# A nanobody against a WSC domain-containing protein

The target is a WSC domain-containing protein from Owenia fusiformis, or possibly one domain of it: MIPTPICLAIVFYLGCFKDRAHVAGARDMDGLGLPHGFQHQEMTIEICTNYCRTRGFKYAGVQWAYSCYCADKFGKYGNAAESACKMACKGNPNQDCGGDERNGIFLVR

The starting binder is a nanobody of 115 residues: QVQLQESGGGLVQAGGSLRLSCAVSGIISSDYDMYWYRQAPGKQRELVAIINSYGSTGYADSAKGRFTISRDNTKNTVYLQMDNLKPEDTAVYYCNADYGRTDYWGQGTQVTVSS

A model of the two together, with the target as the first chain:
């Protein structure tokens, strides 16, 4: 019997990506159906990635220090410079939580 | 039926370059994400690079600045250009396509980097 790995919850950073926050229906990652995403006053990468993974989404995107977006697709507006995704997470100042209209995007499994 | 075929692996000296190809058949559109993974003996399979259906890319830290993923939708083929190869890059490289919420895997191609 060959064992199957069951609990390899790997979070892999994919990069900084553009978003459009100011046009209805234009969000890059809109799987939650929430115009401002999931917001948490103590947001961390782990909070966002776990939130999206447990809801069955493939990708998690952090934005604006405390916002989290989930989706099965990303990147419709292309990559952005990494310097645009350096806003510190509200819940962990050693982590980067995207920026203004910039998603730091992770593959969550 | 979807099939993925890797090619371009082989033996190369450290500092050298290889270009891997993943030819995709059985998907008519370019509406799929493509991943390159690698697995060295005794190690877990690890993600190396992604290119999504929009052409946006992402890389593992070990690959940034040395590897470039690209796609040619007219040939339905995804490439991994690997430059400045190191012995630590020795592994079997697999392409993986995510289409219709189903994962499809190639058979793998061996890359061996000698010092």
């Amino acid at each position: 019997m060959i064992p199957t790995p069951i609990c390899l919850a790997i979070v892999f950073y994919l990069g900084c990506f553009k978003d459009r926050a100011h046009v209805a229906g234009a969000r890059d990652m809109d799987g939650l159906g929430l115009p401002h995403g999931f917001q948490h006053q103590e947001m961390t990468i782990e909070i966002c990635t776990n939130y999206c993974r447990t809801r069955g989404f493939k990708y998690a995107g952090v934005q604006w220090a405390y916002s989290c977006y989930c989706a099965d697709k990303f990147g419709k507006y292309g990559n952005a410079a990494e310097s645009a995704c350096k806003m510190a997470c509200k819940g962990n100042p050693n982590q980067d939580c995207g920026g203004d209209e910039r998603n730091g995007i992770f593959l969550v499994r | 039926q979807v099939q993925l075929q890797e090619s371009g692996g082989g033996l190369v000296q450290a500092g050298g370059s290889l270009r891997l190809s993943c030819a995709v058949s059985g998907i008519i559109s370019s509406d799929y994400d493509m991943y390159w993974y690698r697995q060295a003996p005794g190690k877990q399979r690890e993600l190396v690079a992604i290119i999504n259906s929009y052409g946006s890319t992402g890389y593992a830290d070990s690959a940034k600045g040395r590897f470039t993923i690209s796609r040619d939708n007219t040939k339905n083929t995804v490439y991994l250009q690997m430059d400045n190869l190191k012995p630590e890059d020795t592994a079997v490289y697999y392409c993986n396509a995510d289409y219709g919420r189903t994962d499809y895997w190639g058979q793998g191609t061996q890359v061996t980097v000698s010092s």

Numbering runs sequentially along each chain and follows no antibody scheme. The target site combines nonpolar and aromatic strand residues (F12, L14, F17, Y59, L107), a loop running from D72 to N79, and the basic side chains of K58 and R109. The nanobody's CDR2 lies along that loop, CDR1 reaches target K58, Y59, K73 and L107, and CDR3 meets target K58. Framework residues L47 and A60 cover target F12.

Every structure and binding outcome here is computed, and none is measured.

## The CDR2 face and its surroundings

Round 1 tries Y54D, and predicted recognition of the target is poorer than for the starting design. Binder Y54 lies against target F74, G75 and K76, whereas the aspartate variant cannot be placed reliably. A short, charged side chain probably cannot replace the broad surface that a ring offers this loop.

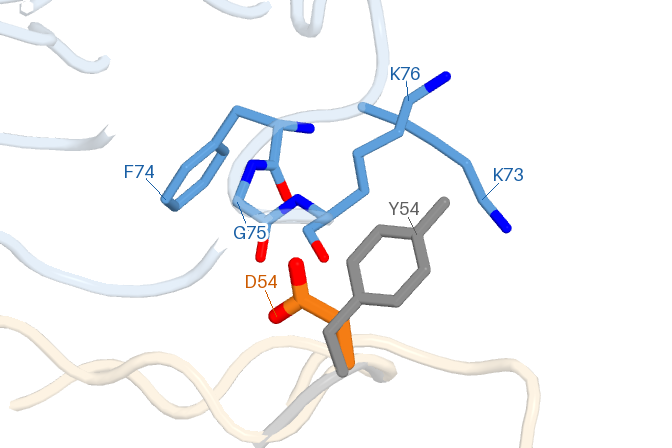
Y54D, laid onto the earlier design's pose near target K73, F74, G75 and K76, with the old side chain gray, the new one orange and target residues blue. The close-ups each come from a single predicted structure, whose polar contacts are dashed; the description keeps to bonds found in a majority of the models.

In round 2, the G58L/D98E variant's predicted affinity sinks below the running best. Binder G58 only grazes target L14, while binder D98 forms a salt bridge with target K58. The variant has no dependable pose. Leucine may be too bulky, or glutamate may misplace the charge, but the two effects cannot be separated.

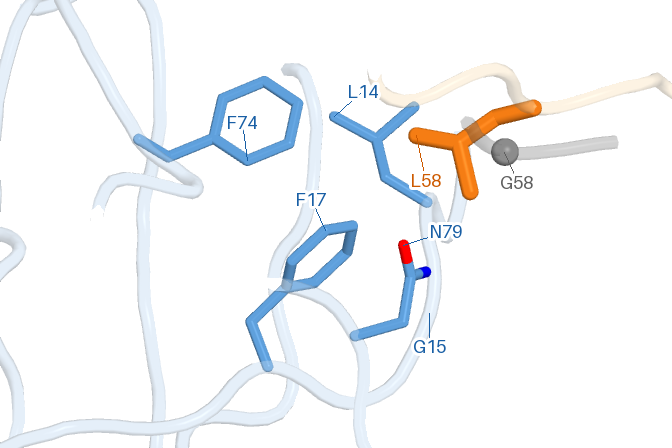
G58L beside target L14, G15, F17, F74 and N79.

Round 3 brings S53A, and computed affinity comes out flat. Binder S53 just brushes target K73, and alanine makes no lasting contact, so the hydroxyl seems to contribute little at this stage. Serine stays.

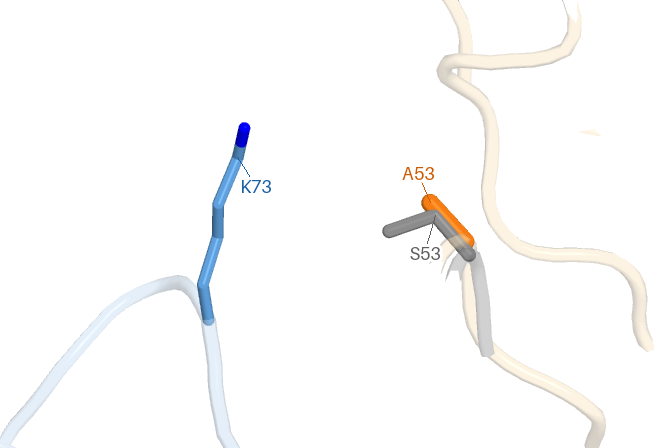
S53A beside target K73.

The predicted effect of N52Q on binding in round 4 is a reduction. Binder N52 hydrogen-bonds to the backbone of target F74, and with glutamine the model finds no convincing arrangement. A backbone partner has little freedom to move, so an extra methylene plausibly carries the amide out of position.

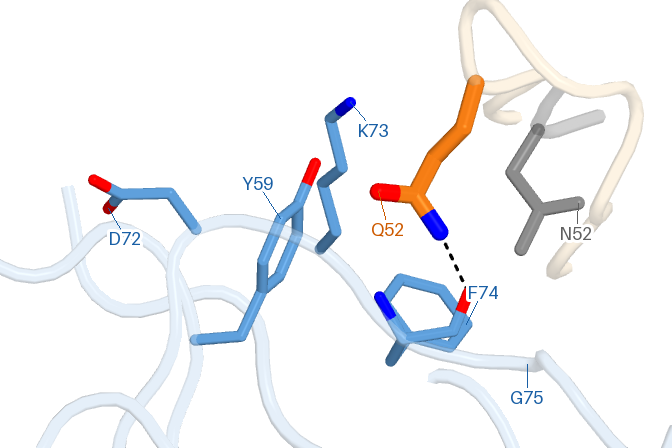
N52Q beside target Y59 and D72 through G75.

With S56N in round 5, modelled recognition of the target is better. Binder S56 rests on target F17 and hydrogen-bonds to the backbone of target G75. Asparagine gives up that bond but lies against both residues, suggesting that a somewhat larger side chain suits this spot. S56N is carried forward.

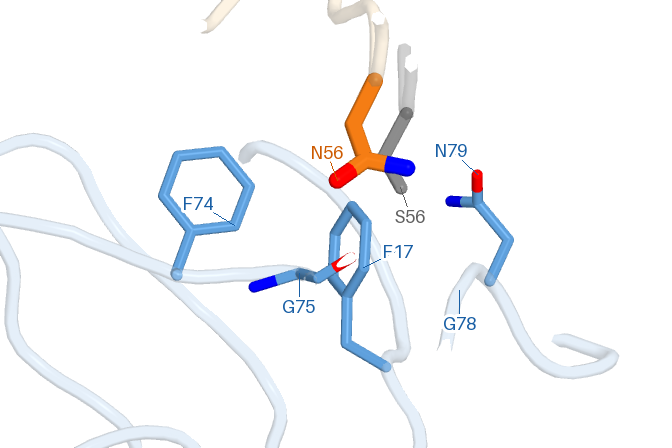
S56N beside target F17, G75 and N79.

In round 6, the N56Q variant's affinity is expected to stay level with the running best. Glutamine keeps the contact with target F17 and restores the hydrogen bond to target G75. Either amide appears to serve, and regaining the bond brings no evident advantage. Asparagine stays.

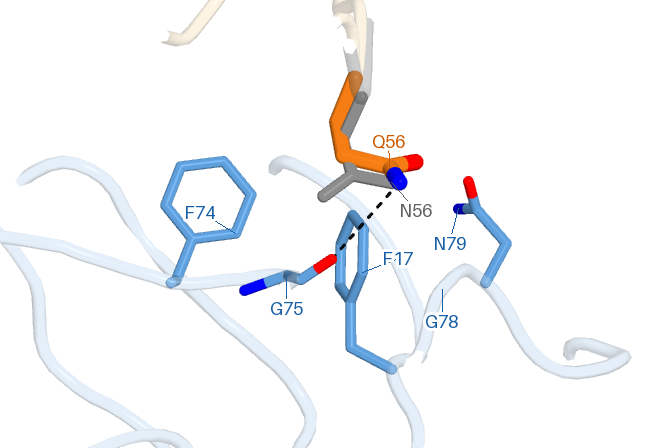
N56Q beside target F17, G75 and N79.

## The target's basic residues and the neighbouring loop

For Y35K in round 7, the affinity prediction is flat. Binder Y35 hydrogen-bonds to target Y59 and leans on target L107. Lysine keeps only the latter contact, presumably through its hydrocarbon stem.

Elsewhere, binder Y54 gains contact with target K73, and binder R101 bonds to the backbone of target G56 while approaching the like charge of target R109. Binder I50 leaves target L14, and binder D103 loses its salt bridge to target R109. These gains and losses may cancel, and Y35K is not kept.

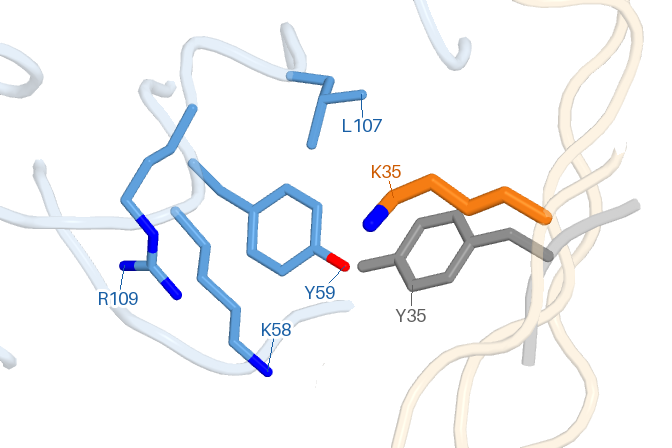
Y35K beside target K58, Y59, L107 and R109.

In round 8, the computed effect of Y54E/N96Q on binding is a large reduction. The pair removes the ring lying along target F74 to K76 and lengthens binder N96, which hydrogen-bonds to target R109. No reliable complex emerges. The result echoes the acidic replacement in round 1, although N96Q may share the blame.

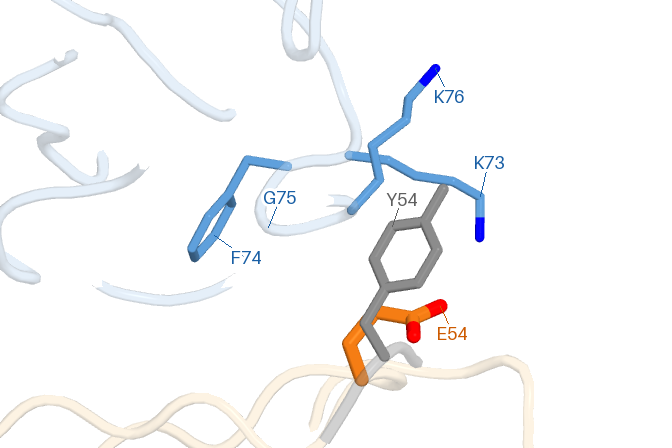
Y54E beside target K73, F74, G75 and K76.

In the D31A/Y35N variant of round 9, predicted recognition is far poorer. Alanine cannot make the salt bridge from binder D31 to target K73, and asparagine may be too short to reach target Y59 and L107 as binder Y35 does. The variant's placement is uncertain, and neither substitution is tested alone.

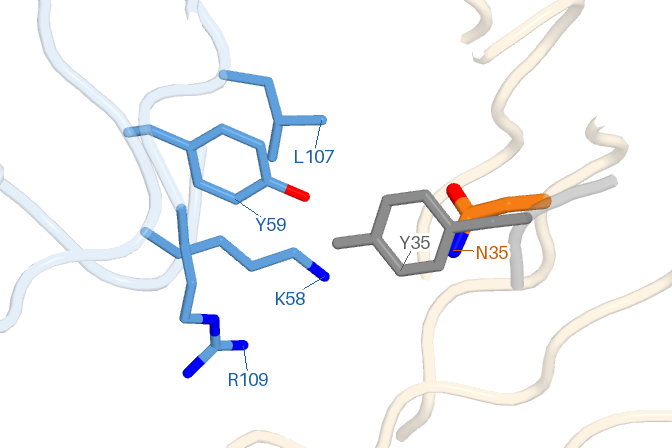
Y35N beside target K58, Y59, L107 and R109.

Round 10 tries N52Q/D98W, and modelled affinity falls far below the running best. At stake are binder N52's bond to the target F74 backbone and binder D98's salt bridge with target K58, but no trustworthy pose shows what replaces them. Because N52Q is already unfavorable alone, this says little about tryptophan itself.

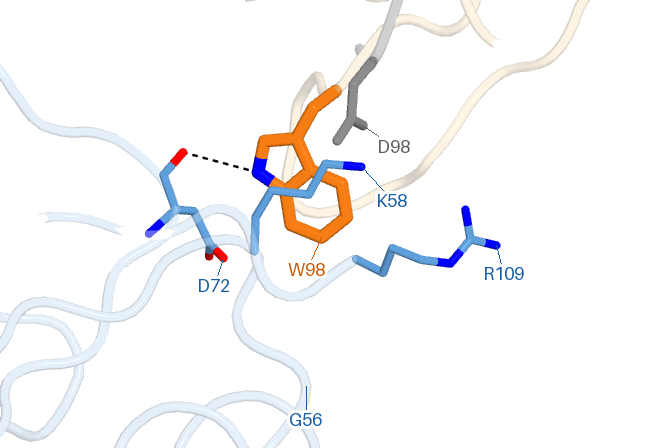
D98W beside target G56, K58, D72 and R109.

With Y35F/D98Y in round 11, predicted affinity is sharply up. Binder F35 lacks the hydrogen bond to target Y59 but sits against target K58, Y59 and L107. Binder Y98 trades the salt bridge for packing across target K58, D72 and R109, with hydrogen bonds to D72 and R109. Lysine and arginine have long stems, so a charged patch can also be a good seat for a ring.

Binder S53 and Y54 also engage target K73, and binder R101 bonds to the target G56 backbone, while binder I50 leaves target Y59. This round alone cannot divide the credit. Both substitutions are carried forward.

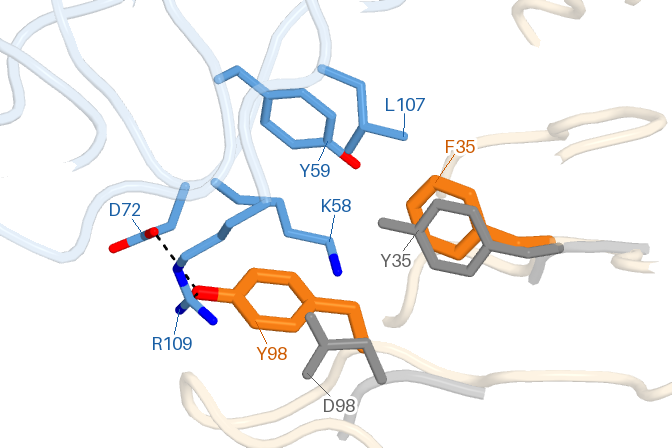
Y35F/D98Y beside target K58, Y59, D72, L107 and R109.

## Contacts across CDR3 and CDR2

The predicted effect of T102S in round 12, judged against the running best, is neutral. Neither threonine nor serine makes steady contact with the target from this CDR3 position, which probably explains the indifference. Threonine stays.

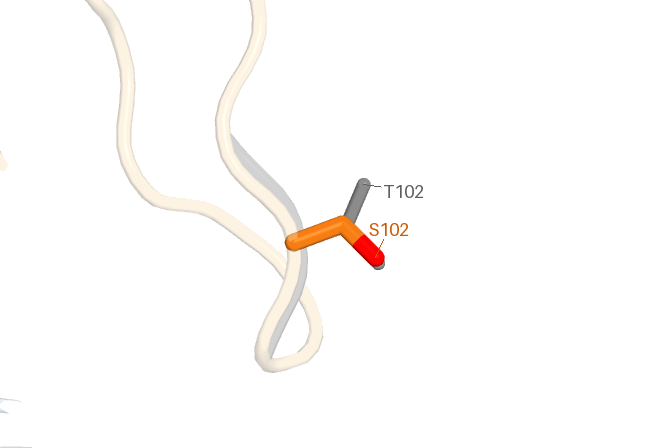
T102S, with no target residue close enough to be drawn.

In the N52D variant of round 13, computed recognition is far poorer. Aspartate still touches target F74 but loses asparagine's hydrogen bond to its backbone, and a new bond from binder N56 to the target G75 backbone does not compensate. Aspartate has nearly the same shape, but it is charged and lacks the amide donor. Together with N52Q, this suggests that both length and chemistry matter here.

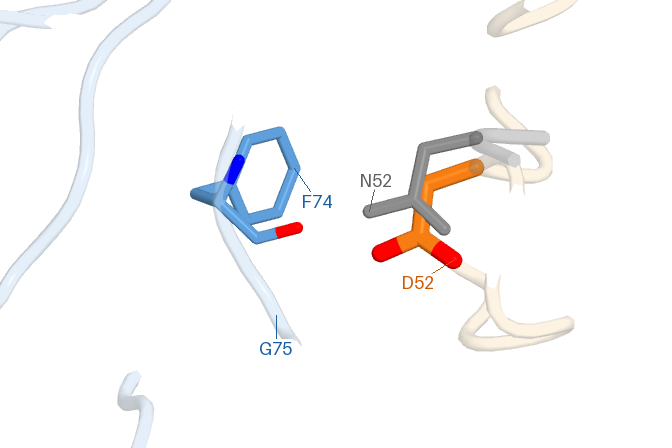
N52D beside target F74 and G75.

Round 14 makes the reversion Y98D, and predicted affinity sinks far below the running best. Aspartate recovers the salt bridge with target K58 but gives up target D72 and R109. Binder D33 also pairs with target K58, binder I50 shifts from target F74 to Y59, and binder F35 and S53 release target K58 and K73, respectively. Since F35 is retained, this comparison isolates position 98, where broad coverage seems worth more than the ion pair.

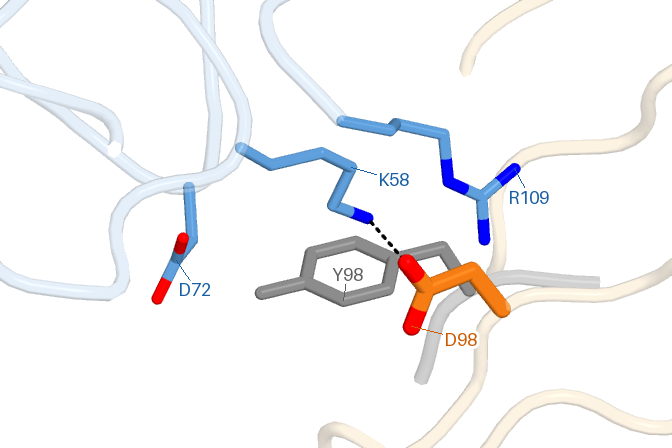
Y98D beside target K58, D72 and R109.

For N56G/D103L in round 15, computed affinity is steeply down. Glycine removes the side chain resting on target F17, and leucine cannot reproduce binder D103's salt bridges to target K58 and R109. The model settles on no clear pose, and either loss could be responsible.

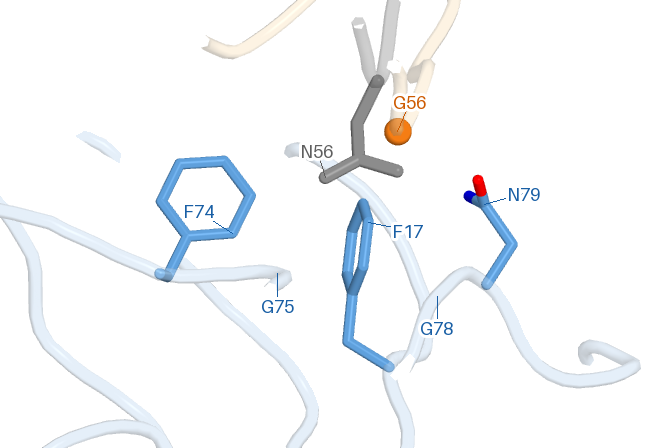
N56G beside target F17, G75 and N79.

In round 16, the modelled effect of D33G/Y98R on binding is a large reduction. Glycine loses binder D33's hydrogen bond to target Y59. Binder R98 pairs with target D72 and bonds to the target G56 backbone, but it also presses a positive charge against target K58. Binder S53 and Y54 lose target K73, although binder R101 gains target R55 and F57 and binder I50 regains target Y59. Repulsion and the missing D33 bond are both plausible causes.

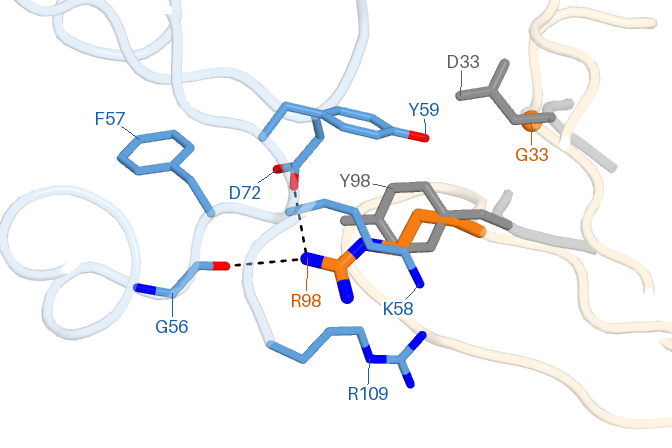
D33G/Y98R beside target G56, F57, K58, Y59, D72 and R109.

With D103P in round 17, predicted recognition is much poorer. The salt bridges to target K58 and R109 vanish, and proline makes no steady contact. Binder D33 and the binder G100 backbone pick up target K58, but binder F35 loses it, and hydrogen bonds from binder S53 to target K73 and binder Y98 to target D72 break. The lost charge probably matters, though proline may also distort the loop.

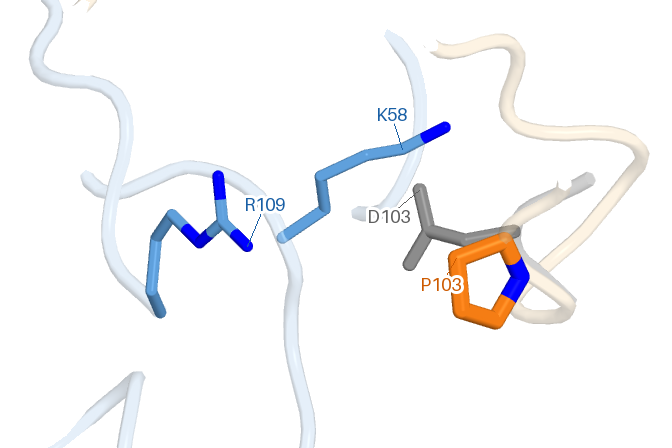
D103P beside target K58 and R109.

In round 18, the Y98F variant's affinity is predicted to stay level with the running best. Phenylalanine still lies on target K58 and D72, without tyrosine's hydrogen bonds or its contact with target R109. Set beside Y98D, this points to the ring as the main contributor. Tyrosine stays.

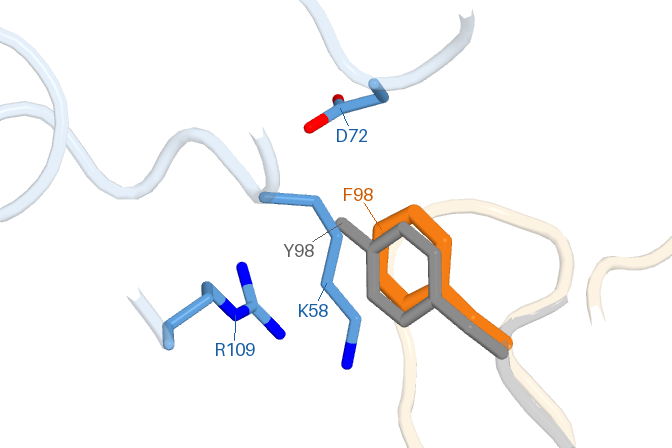
Y98F beside target K58, D72 and R109.

Round 19 tries G58A, and computed affinity is up. Binder G58 has no steady contact in the running best, whereas alanine's methyl group meets target L14, probably filling a small nonpolar gap. Leucine in round 2 may have overfilled it, though that variant also carries D98E. G58A is kept.

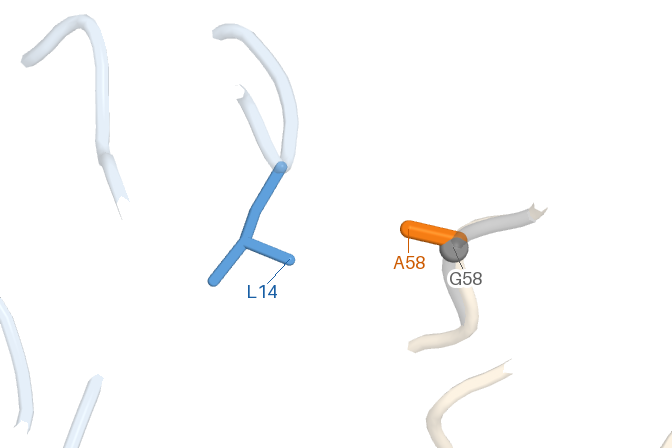
G58A beside target L14.

## The assembled interface

The best design overall carries Y35F/S56N/G58A/D98Y. Its interface is modelled with confidence, and it is predicted to bind far better than the start.

Its sequence is: QVQLQESGGGLVQAGGSLRLSCAVSGIISSDYDMFWYRQAPGKQRELVAIINSYGNTAYADSAKGRFTISRDNTKNTVYLQMDNLKPEDTAVYYCNAYYGRTDYWGQGTQVTVSS

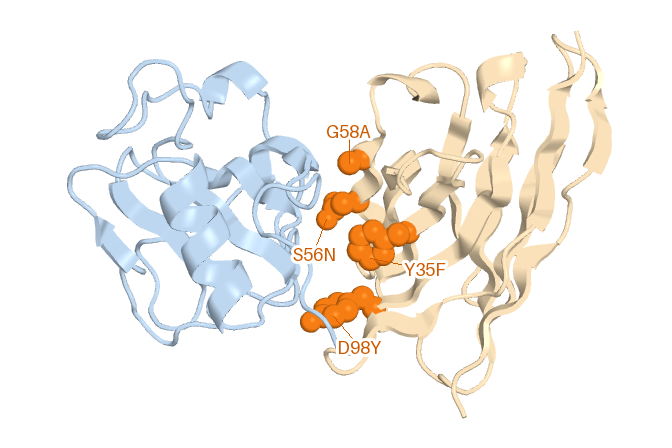
The whole final complex, with the target pale blue, the binder pale orange and side chains that differ from the start as orange spheres.

Around target K58, D72 and R109, the predictions favor a tyrosine or phenylalanine ring at binder position 98, with aspartate at 103 supplying the opposite charge to the basic pair. Binder position 35 appears to want a side chain that reaches target L107. Phenylalanine serves there, though its separate benefit is untested. Binder D31 and D33 supply polar contacts to target K73 and Y59, and the evidence for keeping them comes only from paired substitutions.

Along the target loop and neighbouring strands, the predictions favor asparagine at binder position 52 for the target F74 backbone, tyrosine at 54 across the loop, an amide at 56 against target F17, and alanine at 58 against target L14. They disfavor lengthening or acidifying binder N52, placing an acid at 54, returning to aspartate at 98, and putting proline at 103. Arginine at 98 and a bulky residue at 58 also deserve caution, although neither is tested alone.